# Substitutions in a nanobody directed at a helix-turn-helix regulator

A phenylalanine, projecting from a helix and approached by all three complementarity-determining regions (CDRs) of the starting nanobody, marks the site studied here. The target is a helix-turn-helix transcriptional regulator from Eubacteriales. Every structure and binding outcome below comes from computation rather than experiment.

Target sequence: MGKELQKRKERRGNTLHVDVNRLKGKTVERGMTGEEMAKELGISQSTYYRKLGSGGVTFTLAQTFKIADILNLSESERIAIFFAD

Starting nanobody: QVQLVESGGGLVQAGGSLRLSCAASGFTGSIVGDWWYRQAPGKEREWVAAIMKRSGRAWYADSVKGRFTISRDNAKNTVYLQMNSLKPEDTAVYYCNVLERTGPNEFTEYWGQGTQVTVSA

Predicted starting complex, target first:
């Protein structure tokens, strides 16, 4: 139950439906590159792009909220990107 | 030390109701919101519902919309998932997840141990 379950919970992602196209668009709108986003998140550029390429579902909830802070997203923008149906 | 205590699971017949609770304590930062996830045997974990602490705004997966209600008692730092009109496909281990803001751009997630919900036909 311990460490392996905790890793699996963390690894399985905490966002259900990320609108990756809207995220990329907002990133450009704020004048940010993927490299800059990765730097601000404390992850490698390759990791950042892999998470985007996987539909954003491997971002943790902490990462999605950190992205929202980095991009200065309003609550409605955060919902549109990270709680997309 | 942060602690999440989940409760309220059990066995219930289809059409019945259960209320799950997740009581949170030990946070030094501020709670951003609360999420419920579930995982059925042999399946990937899936999101069920979320609630933001500050606004009180809630969201639901399509599969539970209209049947489940998430709510929060801010005084007790406890989140609830009221599950009505339960179906056998709702059978799963339900996990609460709490997001804490500990500073600018700094967030930590905490997971409960899970509580079993079994819905019989």
């Amino acid at each position: 139950m311990g460490k392996e379950l905790q890793k699996r919970k963390e690894r399985r992602g905490n966002t259900l439906h990320v609108d990756v196209n809207r995220l990329k668009g907002k990133t450009v709108e704020r004048g940010m590159t993927g490299e800059e986003m990765a730097k601000e998140l404390g992850i490698s550029q390759s990791t950042y792009y892999r998470k985007l390429g996987s539909g954003g579902v491997t971002f943790t909830l902490a990462q999605t909220f950190k992205i929202a802070d980095i991009l200065n997203l309003s609550e409605s923008e955060r919902i549109a990107i990270f709680f997309a149906d | 030390q942060v602690q999440l205590v989940e409760s309220g699971g059990g066995l219930v017949q289809a059409g019945g109701s259960l209320r799950l609770s997740c009581a949170a304590s030990g946070f030094t930062g501020s709670i951003v919101g609360d999420w419920w996830y579930r995982q059925a045997p042999g399946k990937e974990r899936e999101w069920v519902a979320a609630i933001m602490k500050r606004s009180g705004r809630a969201w639901y997966a399509d599969s539970v919309k209209g049947r489940f209600t998430i709510s929060r008692d801010n005084a007790k730092n406890t989140v609830y998932l009221q599950m009505n009109s339960l179906k056998p496909e709702d059978t799963a281990v339900y996990y609460c997840n709490v997001l804490e803001r500990t500073g600018p751009n700094e967030f930590t997630e905490y997971w409960g141990q899970g509580t079993q919900v079994t819905v019989s036909a």

Numbering is sequential along each chain and follows no antibody scheme. The phenylalanine, target Phe65, forms a hydrophobic surface with Leu16, Leu61, Ala62, Ile79 and Phe83, bordered by Lys66, Asp69 and Glu75. Substitutions are always in the binder. Each mutant is built on and compared with the template, the best design so far, which changes only where stated.

## Trp35 to Phe, Ser55 to Gly, Arg57 to Ser, Leu99 to Pro

Trp35 (CDR1) rests against target Leu61, Phe65 and Phe83, and Leu99 (CDR3) against Ala62 and Phe65. In CDR2, Ser55 hydrogen-bonds to target Glu75, while Arg57 grazes Glu75 and Ile79.

Predicted affinity worsens, and no reliable complex emerges. A smaller ring and a backbone-constraining proline may weaken the packing around Phe65.

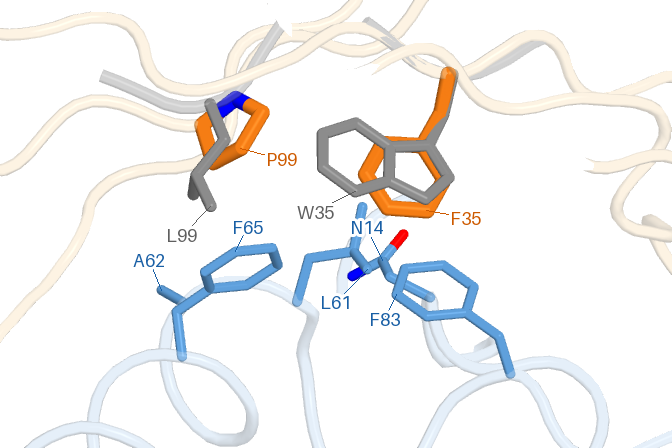
Trp35 to Phe and Leu99 to Pro, overlaid on the template pose near target Leu61, Phe65 and Phe83, with old side chains gray, new ones orange and target residues blue. Only one of the repeated predictions is pictured each time, with dashes for its possible hydrogen bonds; the text follows the consensus of the predictions, so the two can differ.

## Val32 to Ile, Trp35 to Ser, Asn97 to Met, Asn105 to Asp

Val32 (CDR1) joins Trp35 on target Phe65. In CDR3, Asn97 brushes target Leu61 and Asn105 meets target Lys66.

With these substitutions, the binder's hold is expected to loosen. Its placement is uncertain, but exchanging the broad indole of Trp35 for a small polar group is a plausible cause.

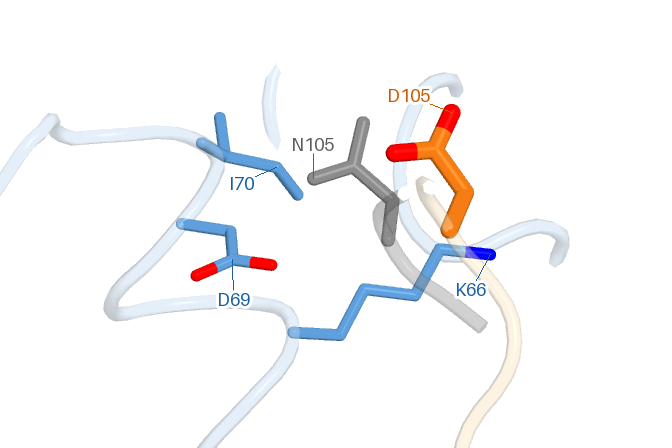
Asn105 to Asp, overlaid on the template pose near target Lys66, Asp69 and Ile70.

## Arg101 to His, Glu109 to Asp

In CDR3, Arg101 forms a salt bridge with target Asp69. Glu109 hydrogen-bonds to target Thr60 and the backbone of Leu61 and Ala62.

Computed affinity is lower than the template's, with no dependable pose. Both replacements are shorter, and histidine is mostly neutral, so these polar links may fail to form.

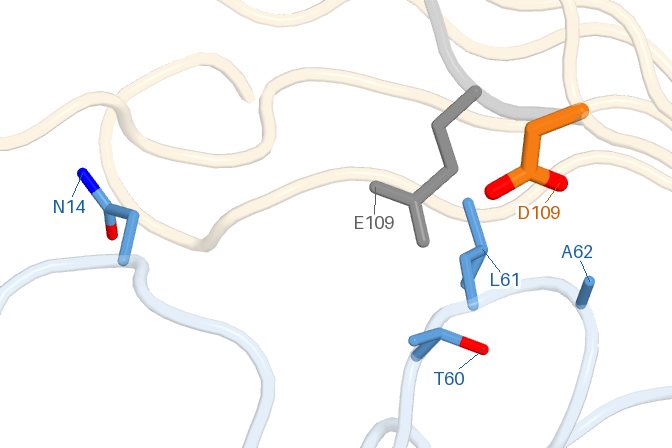
Glu109 to Asp beside target Thr60, Leu61 and Ala62.

## Met52 to Leu, Phe107 to Tyr

Met52 (CDR2) contacts target Phe65, while Phe107 (CDR3) lies across target Ala62, Phe65, Lys66 and Asp69.

Predicted affinity improves, and this mutant becomes the template. Tyr107 keeps the ring's contacts and adds a hydrogen bond to Asp69. Leu52 only skims target Phe65 and Phe83, but binder Trp59 now reaches Phe83. Either the added bond or the rearranged packing could be responsible.

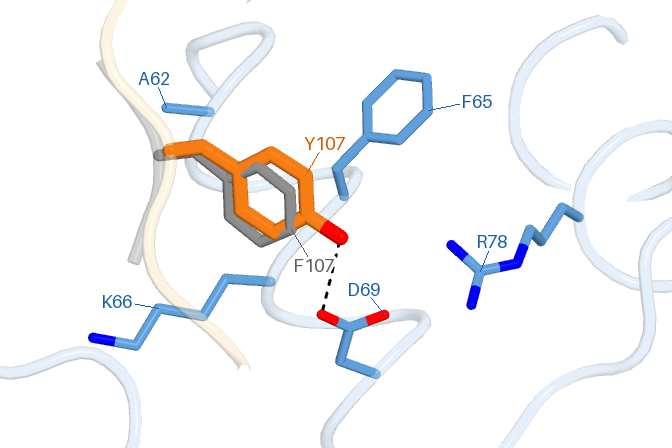
Phe107 to Tyr beside target Ala62, Phe65, Lys66 and Asp69.

## Arg54 to Tyr, Leu99 to Tyr

In this template, Arg54 (CDR2) forms a salt bridge with target Glu75. Leu99 still sits against target Ala62 and Phe65.

With both tyrosines present, the modelled hold loosens sharply, and the binder cannot be placed reliably. Crowding at position 99 is one possible reason, and the missing charge another.

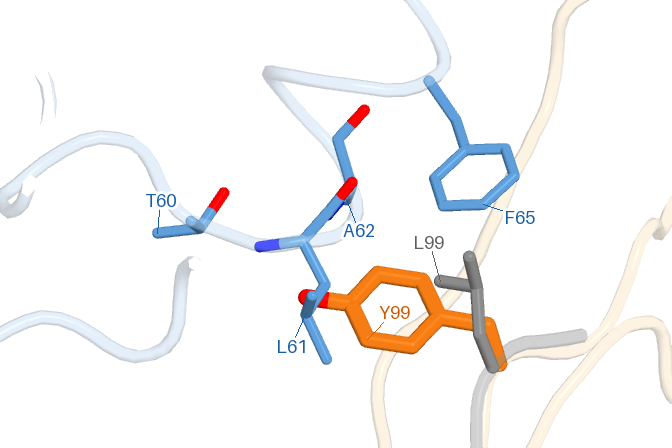
Leu99 to Tyr, overlaid on the template pose near target Leu61, Ala62 and Phe65.

## Arg54 to Gln, Ala58 to Thr

Arg54 pairs with target Glu75, whereas Ala58, also in CDR2, makes no lasting target contact.

Computed affinity is similar to the template's, and neither substitution is kept. Neither new residue steadily touches the target, although binder Glu109 regains a hydrogen bond to target Thr60. The Glu75 salt bridge appears dispensable here.

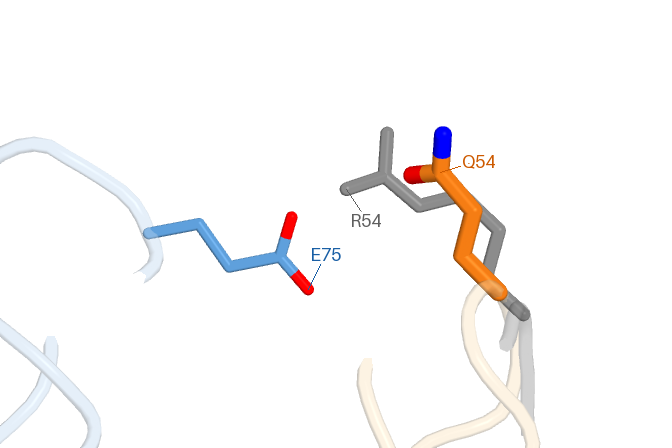
Arg54 to Gln near target Glu75.

## Leu52 to Phe, Glu109 to Pro

Leu52 lightly touches target Phe65 and Phe83. Glu109 lies against target Leu61 and Ala62 and hydrogen-bonds to their backbone.

Predicted affinity worsens greatly, leaving no trustworthy pose. Proline lacks the carboxylate that suits backbone amides and may distort CDR3, while phenylalanine may overfill position 52.

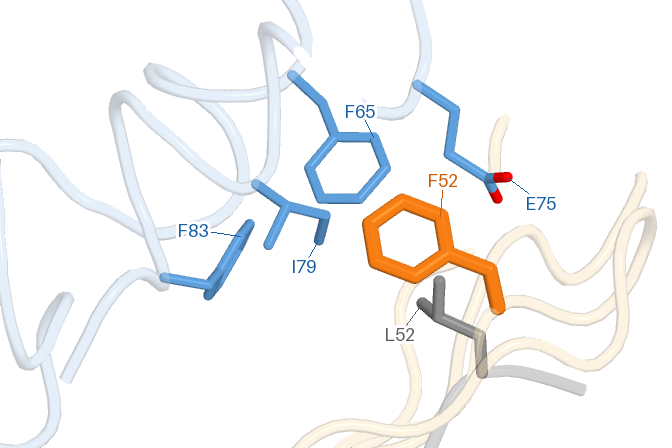
Leu52 to Phe near target Phe65, Ile79 and Phe83.

## Thr102 to Leu, Asn105 to Tyr

Within CDR3, Thr102 has no consistent target partner, and Asn105 touches target Lys66.

With this pair, the hold is expected to tighten, and both substitutions enter the template. Tyr105 spreads over target Lys66, Asp69 and Ile70, and its backbone hydrogen-bonds to Asp69. Leu102 finds no steady contact, so the ring is the likelier contributor, though it is not tested alone.

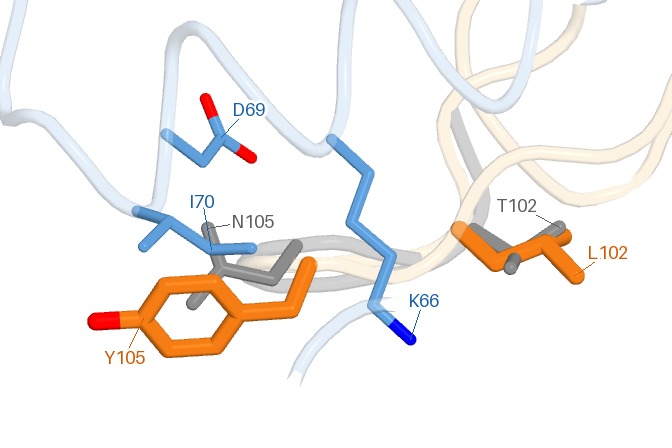
Asn105 to Tyr and Thr102 to Leu, with the previous binder overlaid on the new pose, near target Lys66, Asp69 and Ile70.

## Arg54 to Lys, Tyr107 to His

Arg54 bridges to target Glu75. Tyr107 covers the helix around target Phe65 and hydrogen-bonds to Asp69.

Computed affinity is far lower than the template's, and the binding geometry is unresolved. Since lysine preserves the charge at 54, suspicion falls on the smaller, more polar ring at 107.

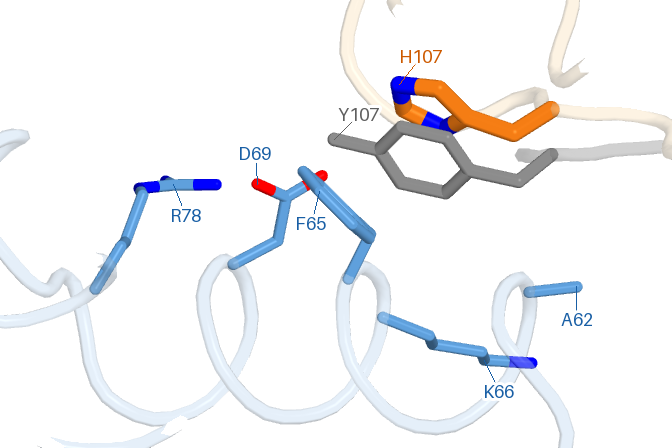
Tyr107 to His, overlaid on the template pose near target Phe65, Lys66 and Asp69.

## Arg54 to Leu, Pro104 to Val, Tyr105 to Thr, Tyr107 to Lys

Arg54 pairs with target Glu75, Pro104 (CDR3) grazes target Asp69, and both tyrosines lie over target Lys66 and Asp69.

Predicted affinity worsens severely, without a credible complex. Removing both rings probably strips much of the CDR3 packing, and the new lysine may repel target Lys66.

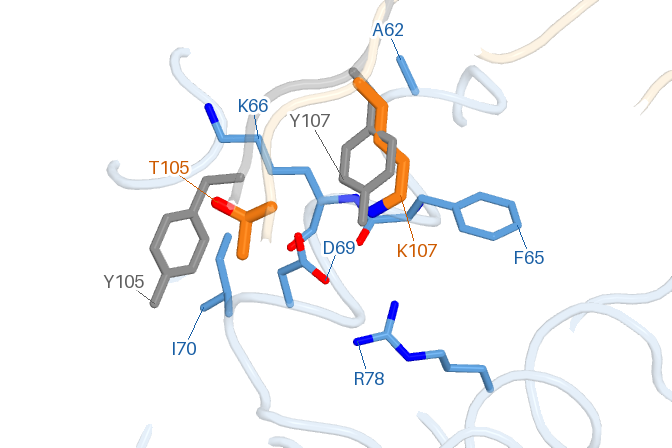
Tyr107 to Lys and Tyr105 to Thr, overlaid on the template pose near target Phe65, Lys66, Asp69 and Ile70.

## Trp35 to Leu, Ala50 to Asp

Trp35 spans target Leu61, Phe65 and Phe83, and Ala50 (CDR2) just reaches Phe83.

Once both are replaced, the modelled hold loosens greatly and the pose becomes unreliable. Leucine may cover too little surface, and aspartate would put a charge beside a hydrophobic patch.

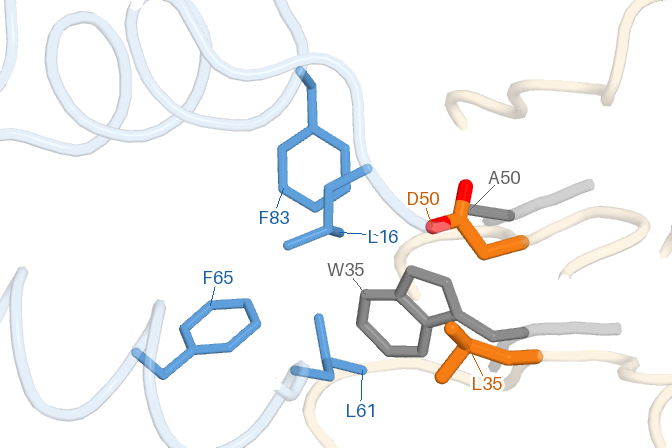
Trp35 to Leu and Ala50 to Asp near target Leu61, Phe65 and Phe83.

## Trp35 to Ile, Arg57 to Ile

Trp35 occupies the same hydrophobic patch, while Arg57 makes glancing contact with target Ile79.

Relative to the template, computed affinity is much lower, with no convincing placement. The result suggests that hydrophobicity alone cannot replace the flat indole, although position 57 may contribute.

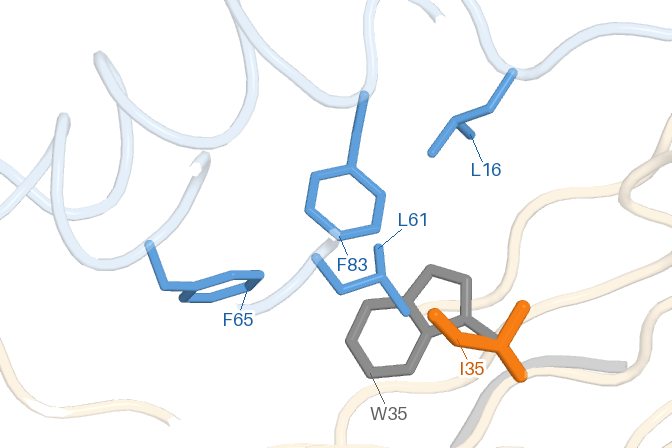
Trp35 to Ile, overlaid on the template pose near target Leu61, Phe65 and Phe83.

## Leu52 to Met, Tyr105 to Ser

Leu52 here rests on target Phe83, and Tyr105 on target Lys66, Asp69 and Ile70.

Predicted affinity worsens markedly. Ser105 retains the Lys66 contact and the backbone hydrogen bond but loses the packing against Asp69 and Ile70. Met52 meets target Phe65 instead of Phe83, and binder Trp47 leaves target Leu16. Because the hydrogen bond survives, lost packing is the likelier explanation.

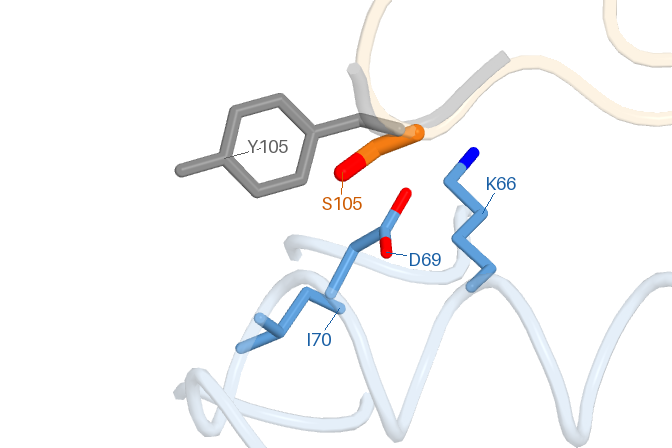
Tyr105 to Ser beside target Lys66, Asp69 and Ile70.

## Tyr107 to Trp, Glu109 to Lys

Tyr107 fits along the helix between target Ala62 and Asp69. Glu109 hydrogen-bonds to target Thr60 and the adjoining backbone.

With these substitutions, the hold is expected to loosen drastically, and no clear pose remains. Tryptophan may be too bulky here, and lysine cannot accept hydrogen bonds as glutamate does.

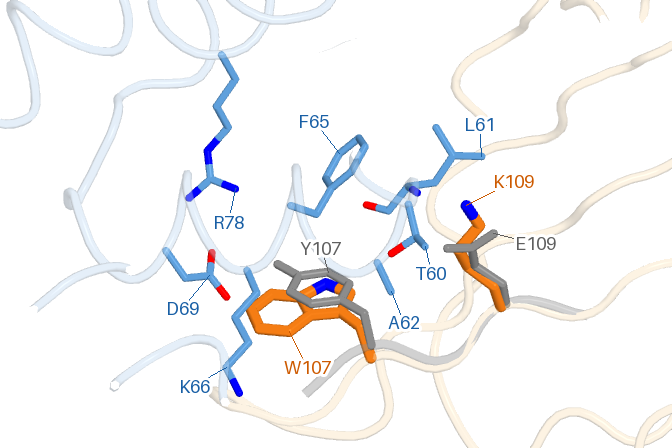
Tyr107 to Trp and Glu109 to Lys, overlaid on the template pose near target Thr60, Ala62, Phe65 and Asp69.

## Ser55 to Val, Asn97 to Met

Both polar residues make only marginal contact in this template, Ser55 with target Glu75 and Asn97 with target Leu61.

Computed affinity is higher, and the mutant becomes the template. Val55 now presses against Glu75 and Met97 against Leu61, although binder Glu109 loses its packing with Leu61. Added nonpolar surface at either position may explain the gain.

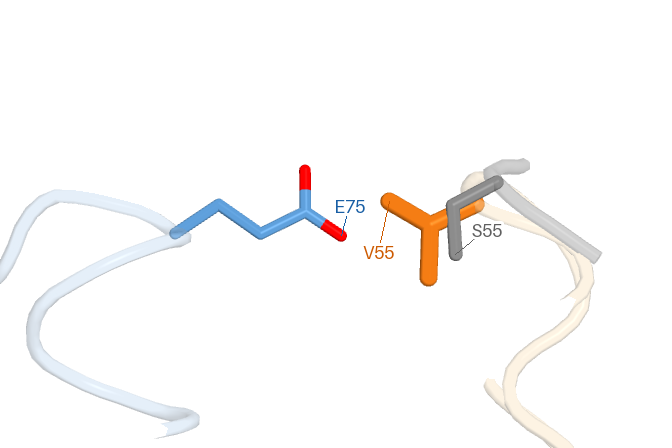
Ser55 to Val beside target Glu75.

## Glu100 to Lys, Gly103 to Thr

In CDR3, Glu100 has no stable target contact, and Gly103 brushes target Asp69.

Predicted affinity worsens. Neither new side chain engages the target, yet Met97 loses target Leu61, Leu99 loses target Ala62, and Glu109 loses its bond to the Leu61 backbone. An altered loop shape could account for these indirect effects.

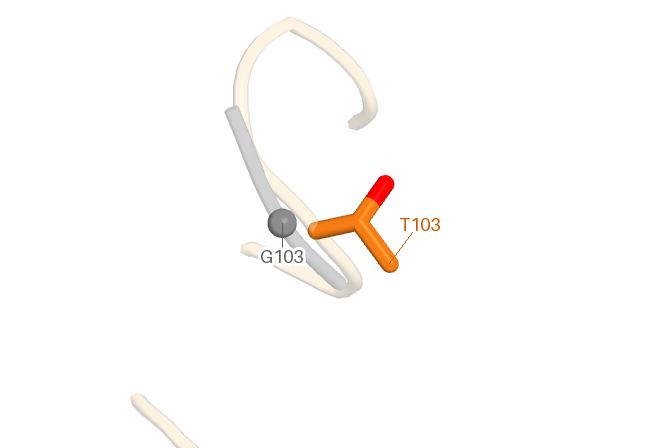
Gly103 to Thr, with no target residue close enough to be drawn.

## Ala58 to Thr, Met97 to Val, Glu106 to Gln, Tyr107 to Phe

Ala58 and Glu106 (CDR3) lack steady target partners. Met97 contacts target Leu61, and Tyr107 lies on the helix, hydrogen-bonded to target Asp69.

With all four substitutions, the modelled hold tightens, and they pass into the template. Phe107 keeps the packing without the hydrogen bond, which therefore seems optional, while Val97 only grazes Leu61. Framework Glu44 gains a salt bridge with target Arg11, and Leu52 settles against target Phe65. The contacts do not reveal which substitution helps.

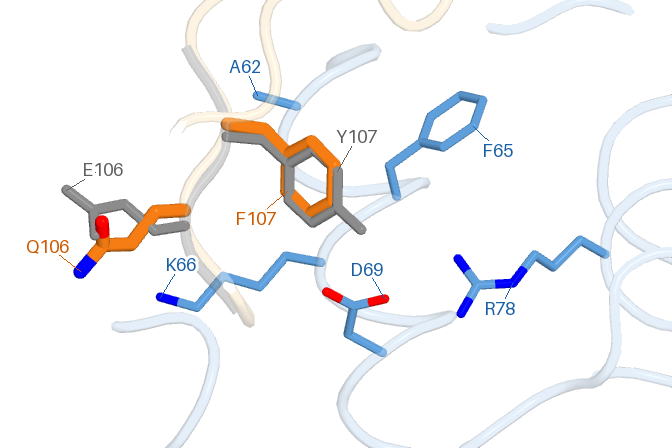
Tyr107 to Phe and Glu106 to Gln near target Phe65, Lys66 and Asp69.

## Trp59 to Tyr, Gly103 to Val

Trp59 (CDR2) spans target Leu16, Ile79 and Phe83, while Gly103 skims target Asp69.

Computed affinity is far below the template's. Tyr59 keeps only Phe83, Val103 makes no lasting contact, and binder Leu52 loses target Phe65. Reduced hydrophobic coverage, perhaps with loop strain, seems to outweigh relief from binder Arg101 no longer lying near like-charged target Arg78.

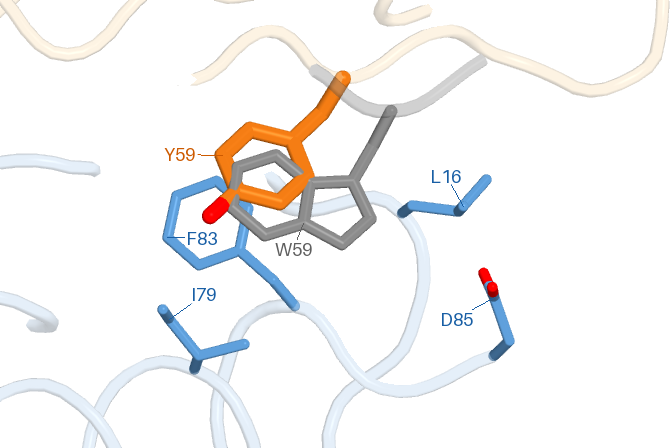
Trp59 to Tyr near target Leu16, Ile79 and Phe83.

## Val32 to Ile, Leu52 to Phe, Val97 to Asn, Tyr105 to Asn

Val32 touches target Phe65, and Leu52 both Phe65 and Phe83. Val97 brushes target Leu61, and Tyr105 covers target Lys66, Asp69 and Ile70.

Predicted affinity worsens greatly, and the complex is poorly defined. Losing the ring at 105 may combine with crowding around Phe65.

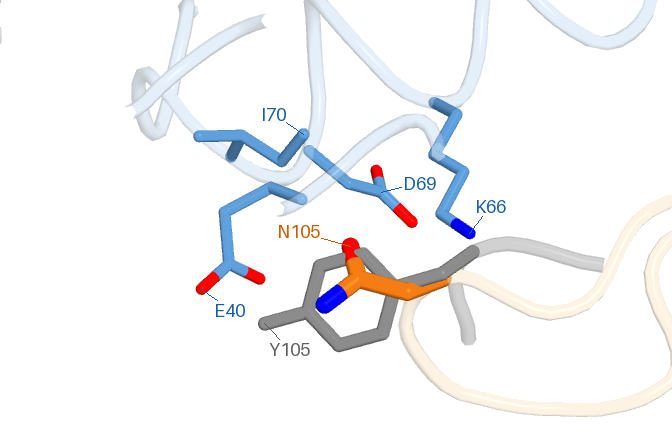
Tyr105 to Asn near target Lys66, Asp69 and Ile70.

## The resulting design and what the target favors

The best design is the template completed by Ala58 to Thr, Met97 to Val, Glu106 to Gln and Tyr107 to Phe. Its modelled interface is confident, and its predicted binding is far better than that of the starting nanobody. It differs from the start by Leu52, Val55, Thr58, Val97, Leu102, Tyr105 and Gln106.

Final sequence: QVQLVESGGGLVQAGGSLRLSCAASGFTGSIVGDWWYRQAPGKEREWVAAILKRVGRTWYADSVKGRFTISRDNAKNTVYLQMNSLKPEDTAVYYCVVLERLGPYQFTEYWGQGTQVTVSA

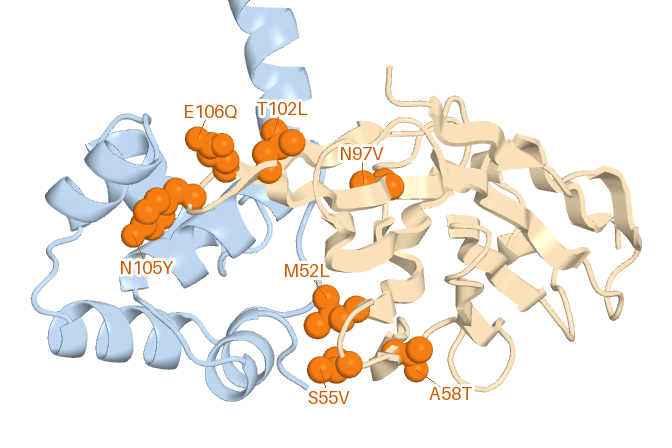
The final complex, with the target pale blue, the binder pale orange and side chains that differ from the start as orange spheres.

The predictions favor broad aromatic coverage of the target's hydrophobic surface, with binder Trp35 over Leu61 and Phe65, and binder Trp59 over Leu16, Ile79 and Phe83. Aliphatic Val32, Leu52 and Leu99 complete the enclosure of target Phe65. In CDR3, they favor tyrosine at 105 and phenylalanine or tyrosine at 107, alongside Arg101 facing target Asp69 and Glu109 reaching the backbone of target Leu61 and Ala62. The salt bridge from binder position 54 appears optional, and methionine or valine suits position 97.

Because every mutant combines substitutions, single-position lessons remain inferences. With that limit, the predictions argue against shrinking the binder's rings at 35, 59, 105 or 107, putting bulky rings at 52 or 99, placing a charge beside target Phe83, or replacing binder Gly103 or Glu109.